Sequence changes in a minibinder against a GIY-YIG domain-containing protein

The target was a GIY-YIG domain-containing protein from Bacillaceae.

Target sequence, possibly a single domain of the protein: MGLKTTRKNFTEWELKHLTRPLTFDEVWELGKEKYRWDTQDLIGIYEFHNLKTNRFYVGSSHHIFGRLKSHASSMKTGKHSYPEINEDFRKYGKDSFVFNILTYCSNSQLRKFEKSWLQTLSEKETLYNQTELNNWDTAKGRWIRKRW

Starting binder sequence: DEKEEKEKYKNYKEFLEDLVKAINESLKLKKDAKEIAEVILEVFKKYAKKEKIDFETEFNILKLAFGSVFYDPGDDESPLDVQILFAVKKIFKK

Folding the sequences together gives this model.
């Protein structure tokens, strides 16, 4: 075992912004700045969950902050593809959601880590996107994502 | 306060580096996820006392430390870092 090849060193920016759960407003602002002068966007596995309902969303992206802002935008407009997210946002508001990065990895590792996190969290928590895990075991035994 | 913030991030970096060192040493010794979580929690305790860093912050810095540690998860098991994270949470709750 050695250091991962994708992220060997973390900057002051990462230590400033990634040492606590992120709020809706932080995700919104950081997503607007995804091509800032000092960083590329991050690759890995993320989650967000509602503090009132304890429902979790797990996803992967090669541009995590862009993707998190897209989720936040969908919540704000009420047009998220998962109705329970829209319901929780309407009922409890933006401050009831927190956002986290679960795994920092490379593009080639995304599918493996996403599956692992979906499986592990589905055993311990309720998922907004349980359907994505359920679709993995369709008759073909393939990972099936809507946005693949 | 910019001075206090810079000292805080310097301490976070030191904590992160100690976590990476402890995890790599534990992997070399072939410790399991629970044993590694116990080692990690001793590092957490050291820095909680020294810098008053709360568990949530230490847990998130641990995720950053895993980003620095090379790891190739198995096919049918949770990745070792995922297992370690859950073990840390479970032990801390006691």
């Amino acid at each position: 075992m050695g250091l991962k090849t994708t992220r060997k060193n973390f900057t002051e920016w990462e230590l400033k912004h990634l040492t606590r759960p992120l709020t809706f407003d932080e995700v919104w602002e950081l997503g607007k700045e995804k091509y800032r002068w000092d960083t590329q966007d991050l690759i890995g596995i993320y989650e967000f969950h509602n503090l009132k309902t304890n429902r979790f969303y797990v996803g992967s992206s090669h541009h995590i902050f862009g993707r998190l802002k897209s989720h936040a935008s969908s919540m704000k407009t009420g047009k998220h593809s998962y109705p329970e997210i829209n319901e929780d946002f309407r009922k409890y508001g933006k401050d009831s959601f927190v956002f986290n990065i679960l795994t920092y990895c490379s593009n080639s590792q995304l599918r493996k880590f996403e599956k692992s996190w979906l499986q592990t969290l589905s055993e311990k928590e309720t998922l907004y996107n349980q359907t994505e895990l359920n679709n993995w075991d369709t008759a073909k035994g393939r990972w099936i994502r809507k946005r693949w | 306060d910019e001075k206090e913030e810079k000292e805080k991030y310097k301490n976070y970096k030191e904590f992160l580096e100690d976590l990476v060192k402890a995890i790599n040493e534990s992997l070399k010794l072939k410790k399991d996820a629970k044993e590694i979580a116990e080692v990690i929690l001793e590092v957490f305790k050291k820095y909680a006392k020294k810098e008053k860093i709360d568990f949530e912050t230490e847990f998130n810095i641990l995720k950053l430390a895993f980003g620095s540690v090379f790891y190739d998860p198995g096919d049918d098991e949770s990745p070792l870092d995922v297992q370690i994270l859950f073990a840390v949470k479970k032990i801390f709750k006691k």

All structures and binding effects described here were predicted by computation, and none was measured.

Predicted binding under the binder changes N24D+S68G+F70A was roughly preserved. In helix 1, D24 came just within reach of target T6. In helix 3, G68 grazed target R7 and Y104 where serine had grazed R7, K8 and F10, and A70 newly brushed target Q109. Binder K63 gained packing on target I101, while binder F86 lost it on target W117. These small exchanges may have cancelled out, and the starting design remained the parent sequence.

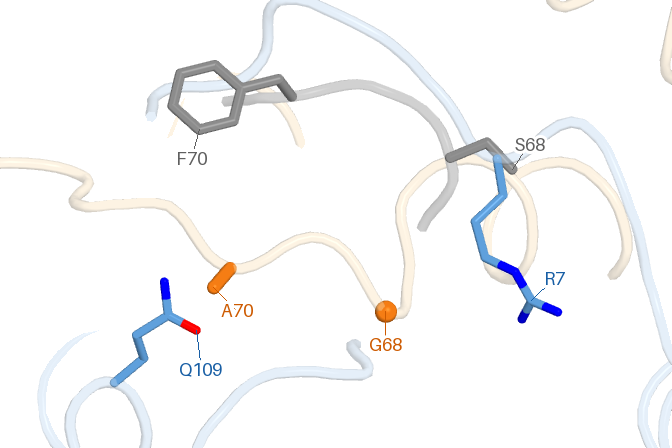
S68G+F70A near target R7 and Q109, with the old binder laid onto the new pose, old side chains gray, new ones orange and target residues blue. These views use one predicted model apiece and draw its polar contacts as dashes; a bond that most other predictions lack is treated as absent in the text.

N24F+T57R+P73I sharply reduced modelled target engagement relative to the parent sequence. Binder T57 in helix 3 had lightly touched target T19, while N24 and the loop residue P73 had made no lasting contact. The variant could not be placed reliably on the target, so the cause was unresolved, and it was dropped.

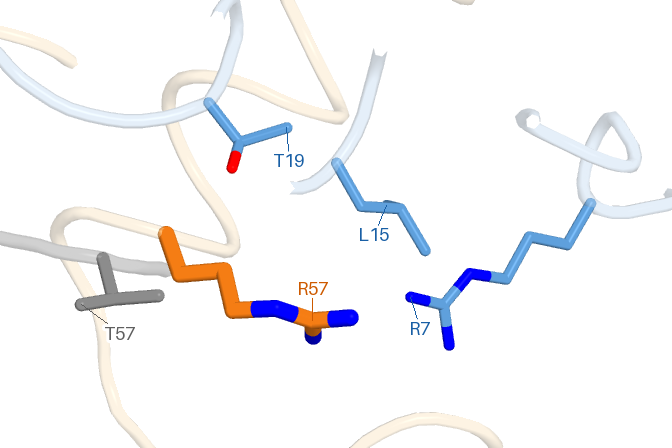
T57R with target R7, L15 and T19.

The S68N variant was predicted to associate more readily than the parent sequence. The light contacts of this helix 3 position moved from target R7, K8 and F10 to G2, L3 and R7, and binder T57 now packed against target T19. The longer polar amide may have suited the target's N-terminal stretch, although such faint contacts explained little. S68N was carried forward.

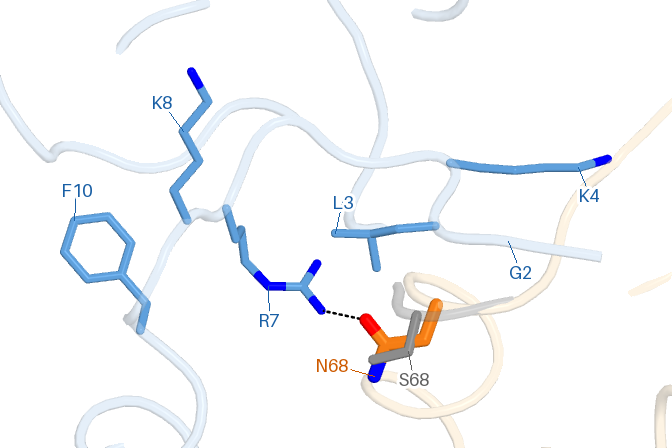
S68N with target G2, L3, R7, K8 and F10.

With K52G+E56T+P79Q, computed binding worsened greatly. Binder E56 in helix 3 had rested on target P21, and P79 in helix 4 on target F113 and S116, whereas the loop residue K52 had no regular partner. No dependable complex emerged to show which change mattered, and the parent sequence was kept.

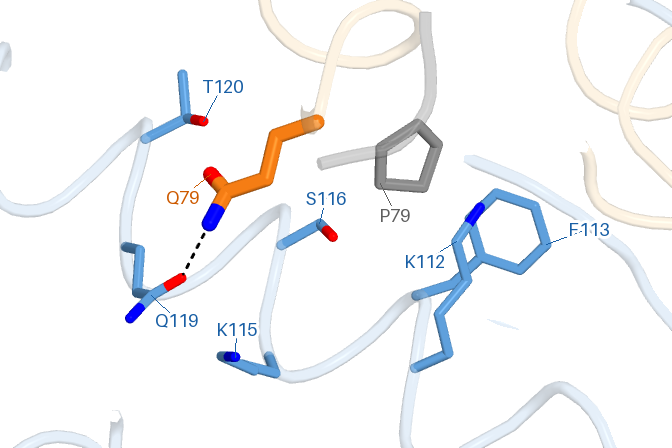
P79Q with target K112, F113, S116 and T120.

Predicted affinity after D76R was much reduced. This binder loop position only skimmed target K112, whether as aspartate or arginine. Replacing a negative charge with a positive one near a lysine may have turned attraction into repulsion, which can matter even without close packing. D76 was retained.

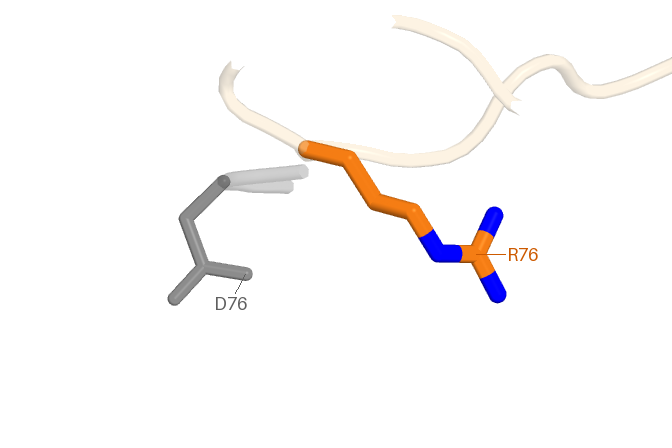
D76R, with the old binder laid onto the new pose and no target residue near enough to draw.

For K63R, expected binding was lower. The helix 3 lysine had packed against target L102 and Y104. Arginine kept L102 and formed a hydrogen bond to the backbone of target I101, but gave up Y104. Packing also disappeared between binder Y12 and target L15, and between binder T57 and target T19. The new bond apparently did not repay these losses, and K63 stayed.

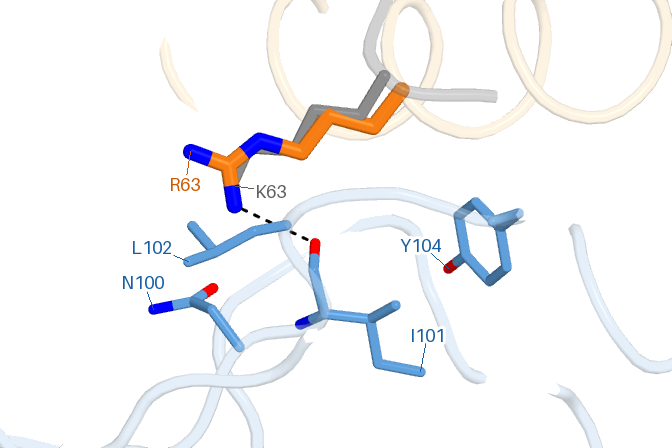
K63R with target N100, I101, L102 and Y104.

Predicted binding under P79Q alone was improved. Glutamine kept the proline's packing on target S116 but not on F113. Elsewhere, binder Y9 packed against target E12, binder Y71 made a backbone-to-backbone hydrogen bond with target S106, and binder D72 bonded to target Q109, although binder T57 lost its packing on target T19. Removing a rigid proline from helix 4 may have let the preceding loop settle against the target. P79Q joined S68N in the parent sequence. The earlier loss with K52G+E56T+P79Q therefore probably arose from the other changes or from the combination.

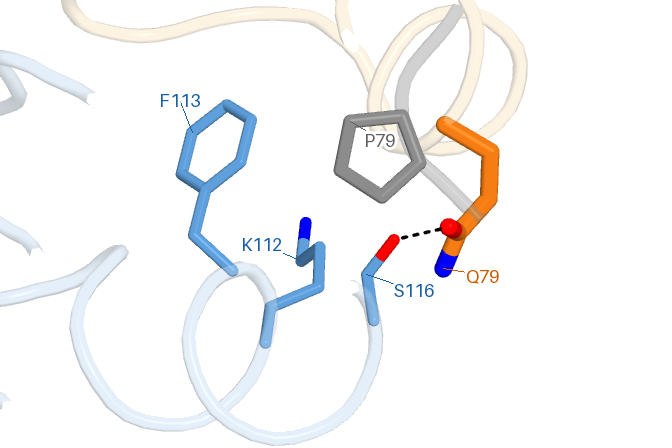
P79Q with target K112, F113 and S116.

The effect of K13R on modelled engagement was a large reduction. The helix 1 lysine had made only glancing contact with target L15, and the arginine variant had no trustworthy placement. Since charge was conserved and the old contact was marginal, the interface offered no clear explanation. The change was discarded.

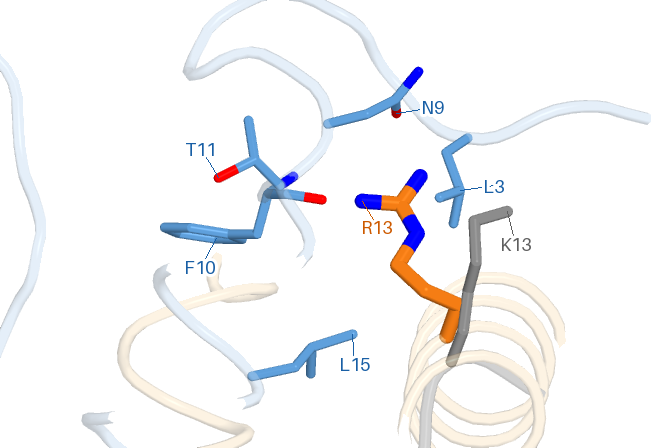
K13R laid onto the earlier design's pose, with target L3, N9, F10, T11 and L15.

The E17D+K45D+N68D variant was predicted to associate far less readily than the parent sequence. Binder positions 17 and 45, in helices 1 and 2, had no persistent target contact before or after. N68 had brushed target T6 through F10, whereas D68 reached only K4 and K8. The binder shifted, its Y71 losing packing on target T6 and R7 and its P73 on target F113. Aspartate is a poor helix former and all these changes fell in helices, which may have contributed. None was kept.

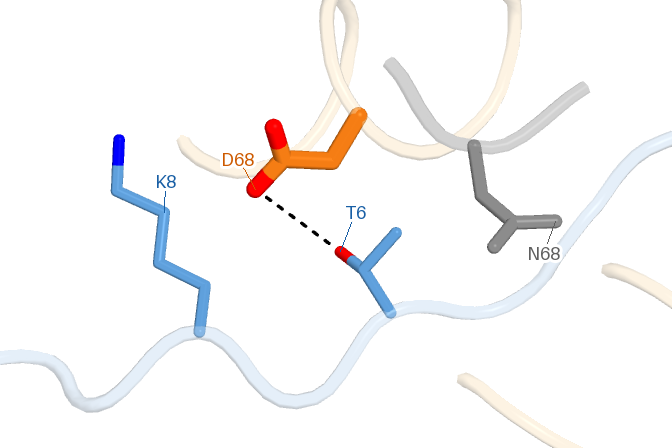
N68D with target T6 and K8, the old binder laid onto the new pose.

L16I made computed binding much worse. The helix 1 leucine had lightly touched target F10 and L15, and isoleucine packed more closely on F10. The pose moved, and binder K13, N60 and N68 gained packing on target L15, R20 and F10 respectively, but binder Y71 lost it on target T6, R7 and C105. The beta-branched side chain may have repositioned the binder at the expense of that loop. L16 remained.

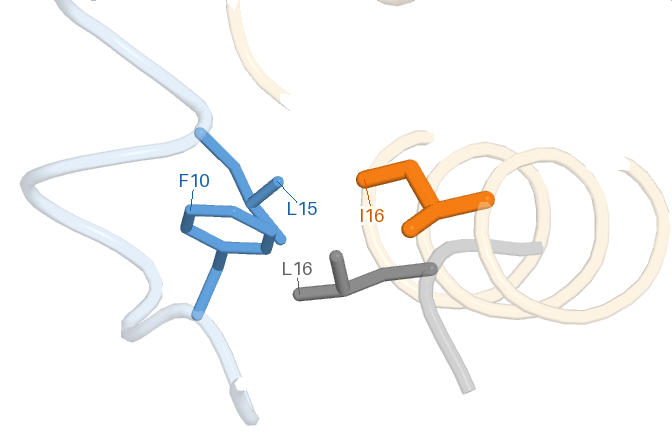
L16I with target F10 and L15.

Predicted affinity after S78A was reduced. Serine in helix 4 had lain against target K112, while alanine lay against F113. Binder L16 gained packing on target F10, and binder N68 a hydrogen bond to the backbone of target R7. Those gains did not explain the decline, though a hydroxyl may have suited this partly polar site better than a bare methyl group. S78 was retained.

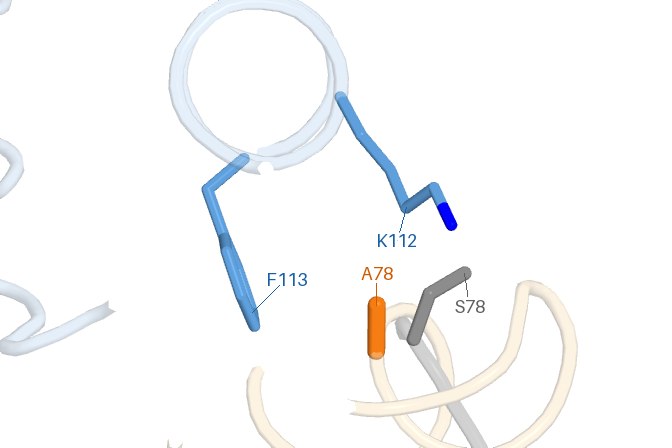
S78A with target K112 and F113.

For L16R+G67A+F86N, expected binding was far lower. Binder F86 in helix 4 had packed against target W117, T120 and K124. Binder L16 had grazed target F10 and L15, and G67 in helix 3 had grazed target R7, F10 and Y104. The variant yielded no reliable complex. Loss of the aromatic ring, a charge near hydrophobic residues and crowding at the glycine were all plausible causes that could not be separated. The parent sequence stood.

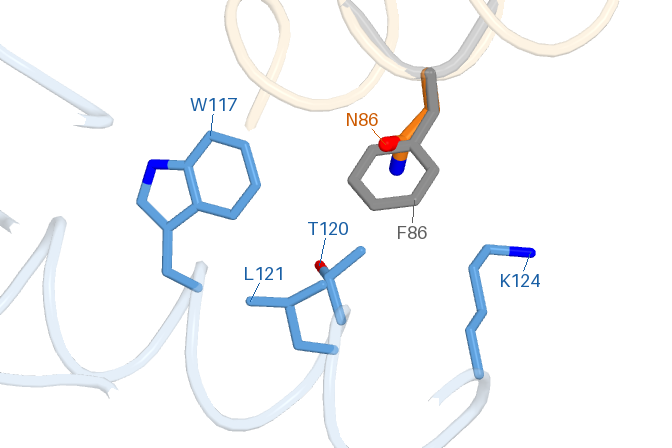
F86N laid onto the earlier design's pose, with target W117, T120, L121 and K124.

Predicted binding under Y71F was severely impaired. This binder loop tyrosine had packed against target T6, R7, Y104, C105 and S106, besides its backbone hydrogen bond with S106. With phenylalanine, the binder's position became uncertain. Only the hydroxyl had been removed, and a backbone bond does not use it, so the site may have preferred a side chain with a polar tip. The change was not adopted.

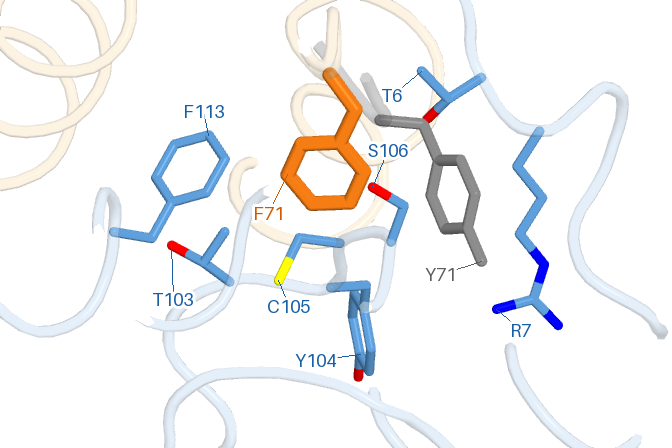
Y71F with target T6, R7, Y104, C105 and S106.

E56K reduced modelled engagement relative to the parent sequence. Glutamate in helix 3 had packed against target P21, whereas lysine merely brushed T19. The lost packing, and perhaps a positive charge near the target loop carrying R20, could have accounted for this. E56 stayed.

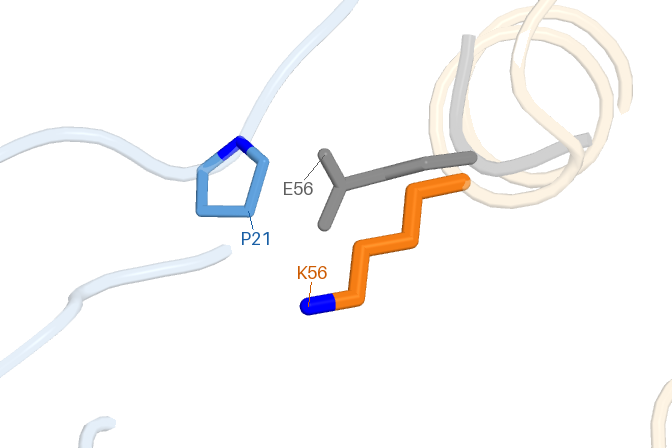
E56K with target P21.

The Y71R+D72E+D81S variant was predicted to associate more readily than the parent sequence. In the binder loop, R71 kept only target C105 among the tyrosine's partners and lost the backbone bond. E72 preserved the aspartate's hydrogen bonds to target S106 and Q109, without its packing on S106. In helix 4, S81 only grazed target F113, where D81 had packed. Binder S78 gained packing on F113 and a hydrogen bond to target S116, and binder N60 packed against target R20. A longer acid at 72 and a smaller residue at 81 may have let helix 4 sit differently, but no change could be credited individually. All were carried forward.

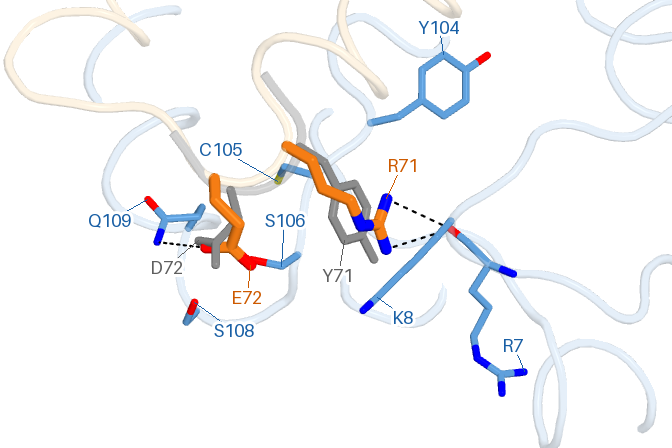
Y71R+D72E with target R7, Y104, C105, S106 and Q109.

With V20A, computed binding worsened greatly. Neither residue at this helix 1 position held a steady target contact, and the only gain was packing of binder L64 on target L18. The contacts did not explain the result, though valine may have supported the binder's own core. V20 was kept.

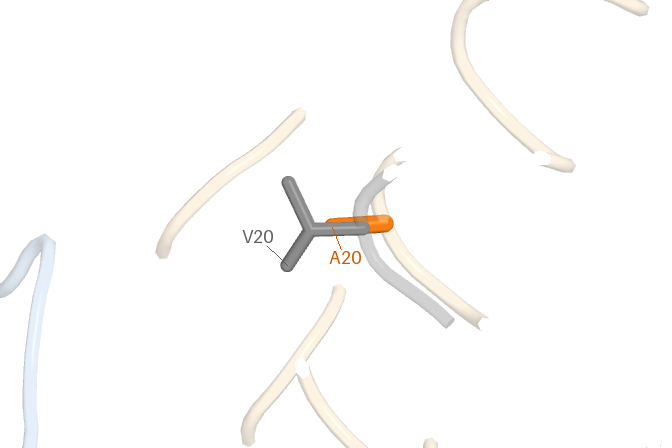
V20A, with no target residue near enough to draw.

Predicted affinity after N24E was reduced. Neither side chain at this helix 1 position engaged the target consistently. Binder N68 gained packing on target R7, while binder N60 lost it on target R20, suggesting an indirect effect. The change was dropped.

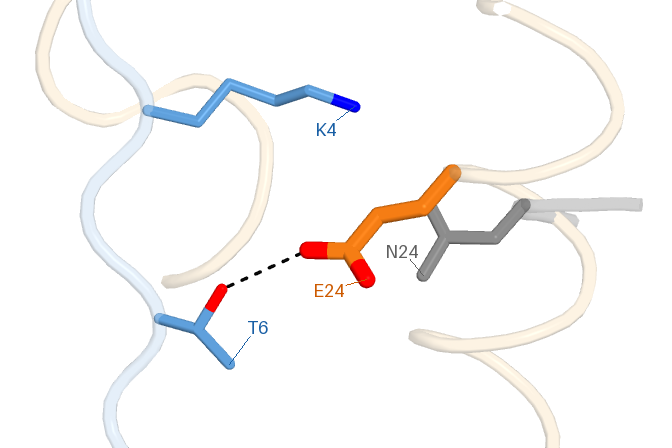
N24E with target K4 and T6.

The best design overall carried S68N+Y71R+D72E+P79Q+D81S. It was predicted to bind far better than the starting design, with a confidently modelled interface.

Final binder sequence: DEKEEKEKYKNYKEFLEDLVKAINESLKLKKDAKEIAEVILEVFKKYAKKEKIDFETEFNILKLAFGNVFREPGDDESQLSVQILFAVKKIFKK

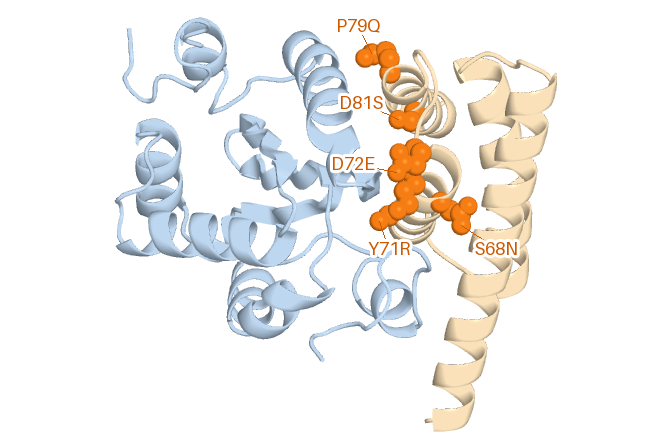
The whole final complex, with the target pale blue, the binder pale orange and side chains that differ from the start as orange spheres.

The predictions favored a binder with hydrophobic contacts on either side of a polar loop. On helix 4, nonpolar V82, L85 and F86 gathered around target W117, with the F86 ring also reaching target T120, L121 and K124. On helix 3, L64 packed against target F10, E14 and Y104, while E56, T57, N60 and I61 covered the target loop from T19 to P21. Binder K63 lay on target L102 and bonded to the backbone of target I101. The aromatic binder residues Y9 and Y12 met target L15 and T19.

The favored polar residues on the binder were asparagine at 68, an acid at 72 bonding to target S106 and Q109, serine at 78 bonding to target S116, and glutamine at 79 bonding to target S116 and T120. Position 71 accepted polar-tipped tyrosine or, alongside other changes, arginine, but not phenylalanine.

The predictions disfavored positive charge in place of binder E56 or D76, alanine at 20 or 78, and glutamate at 24. They also disfavored K13R, L16I and K63R, so chemical similarity or an added contact was no assurance of better modelled binding.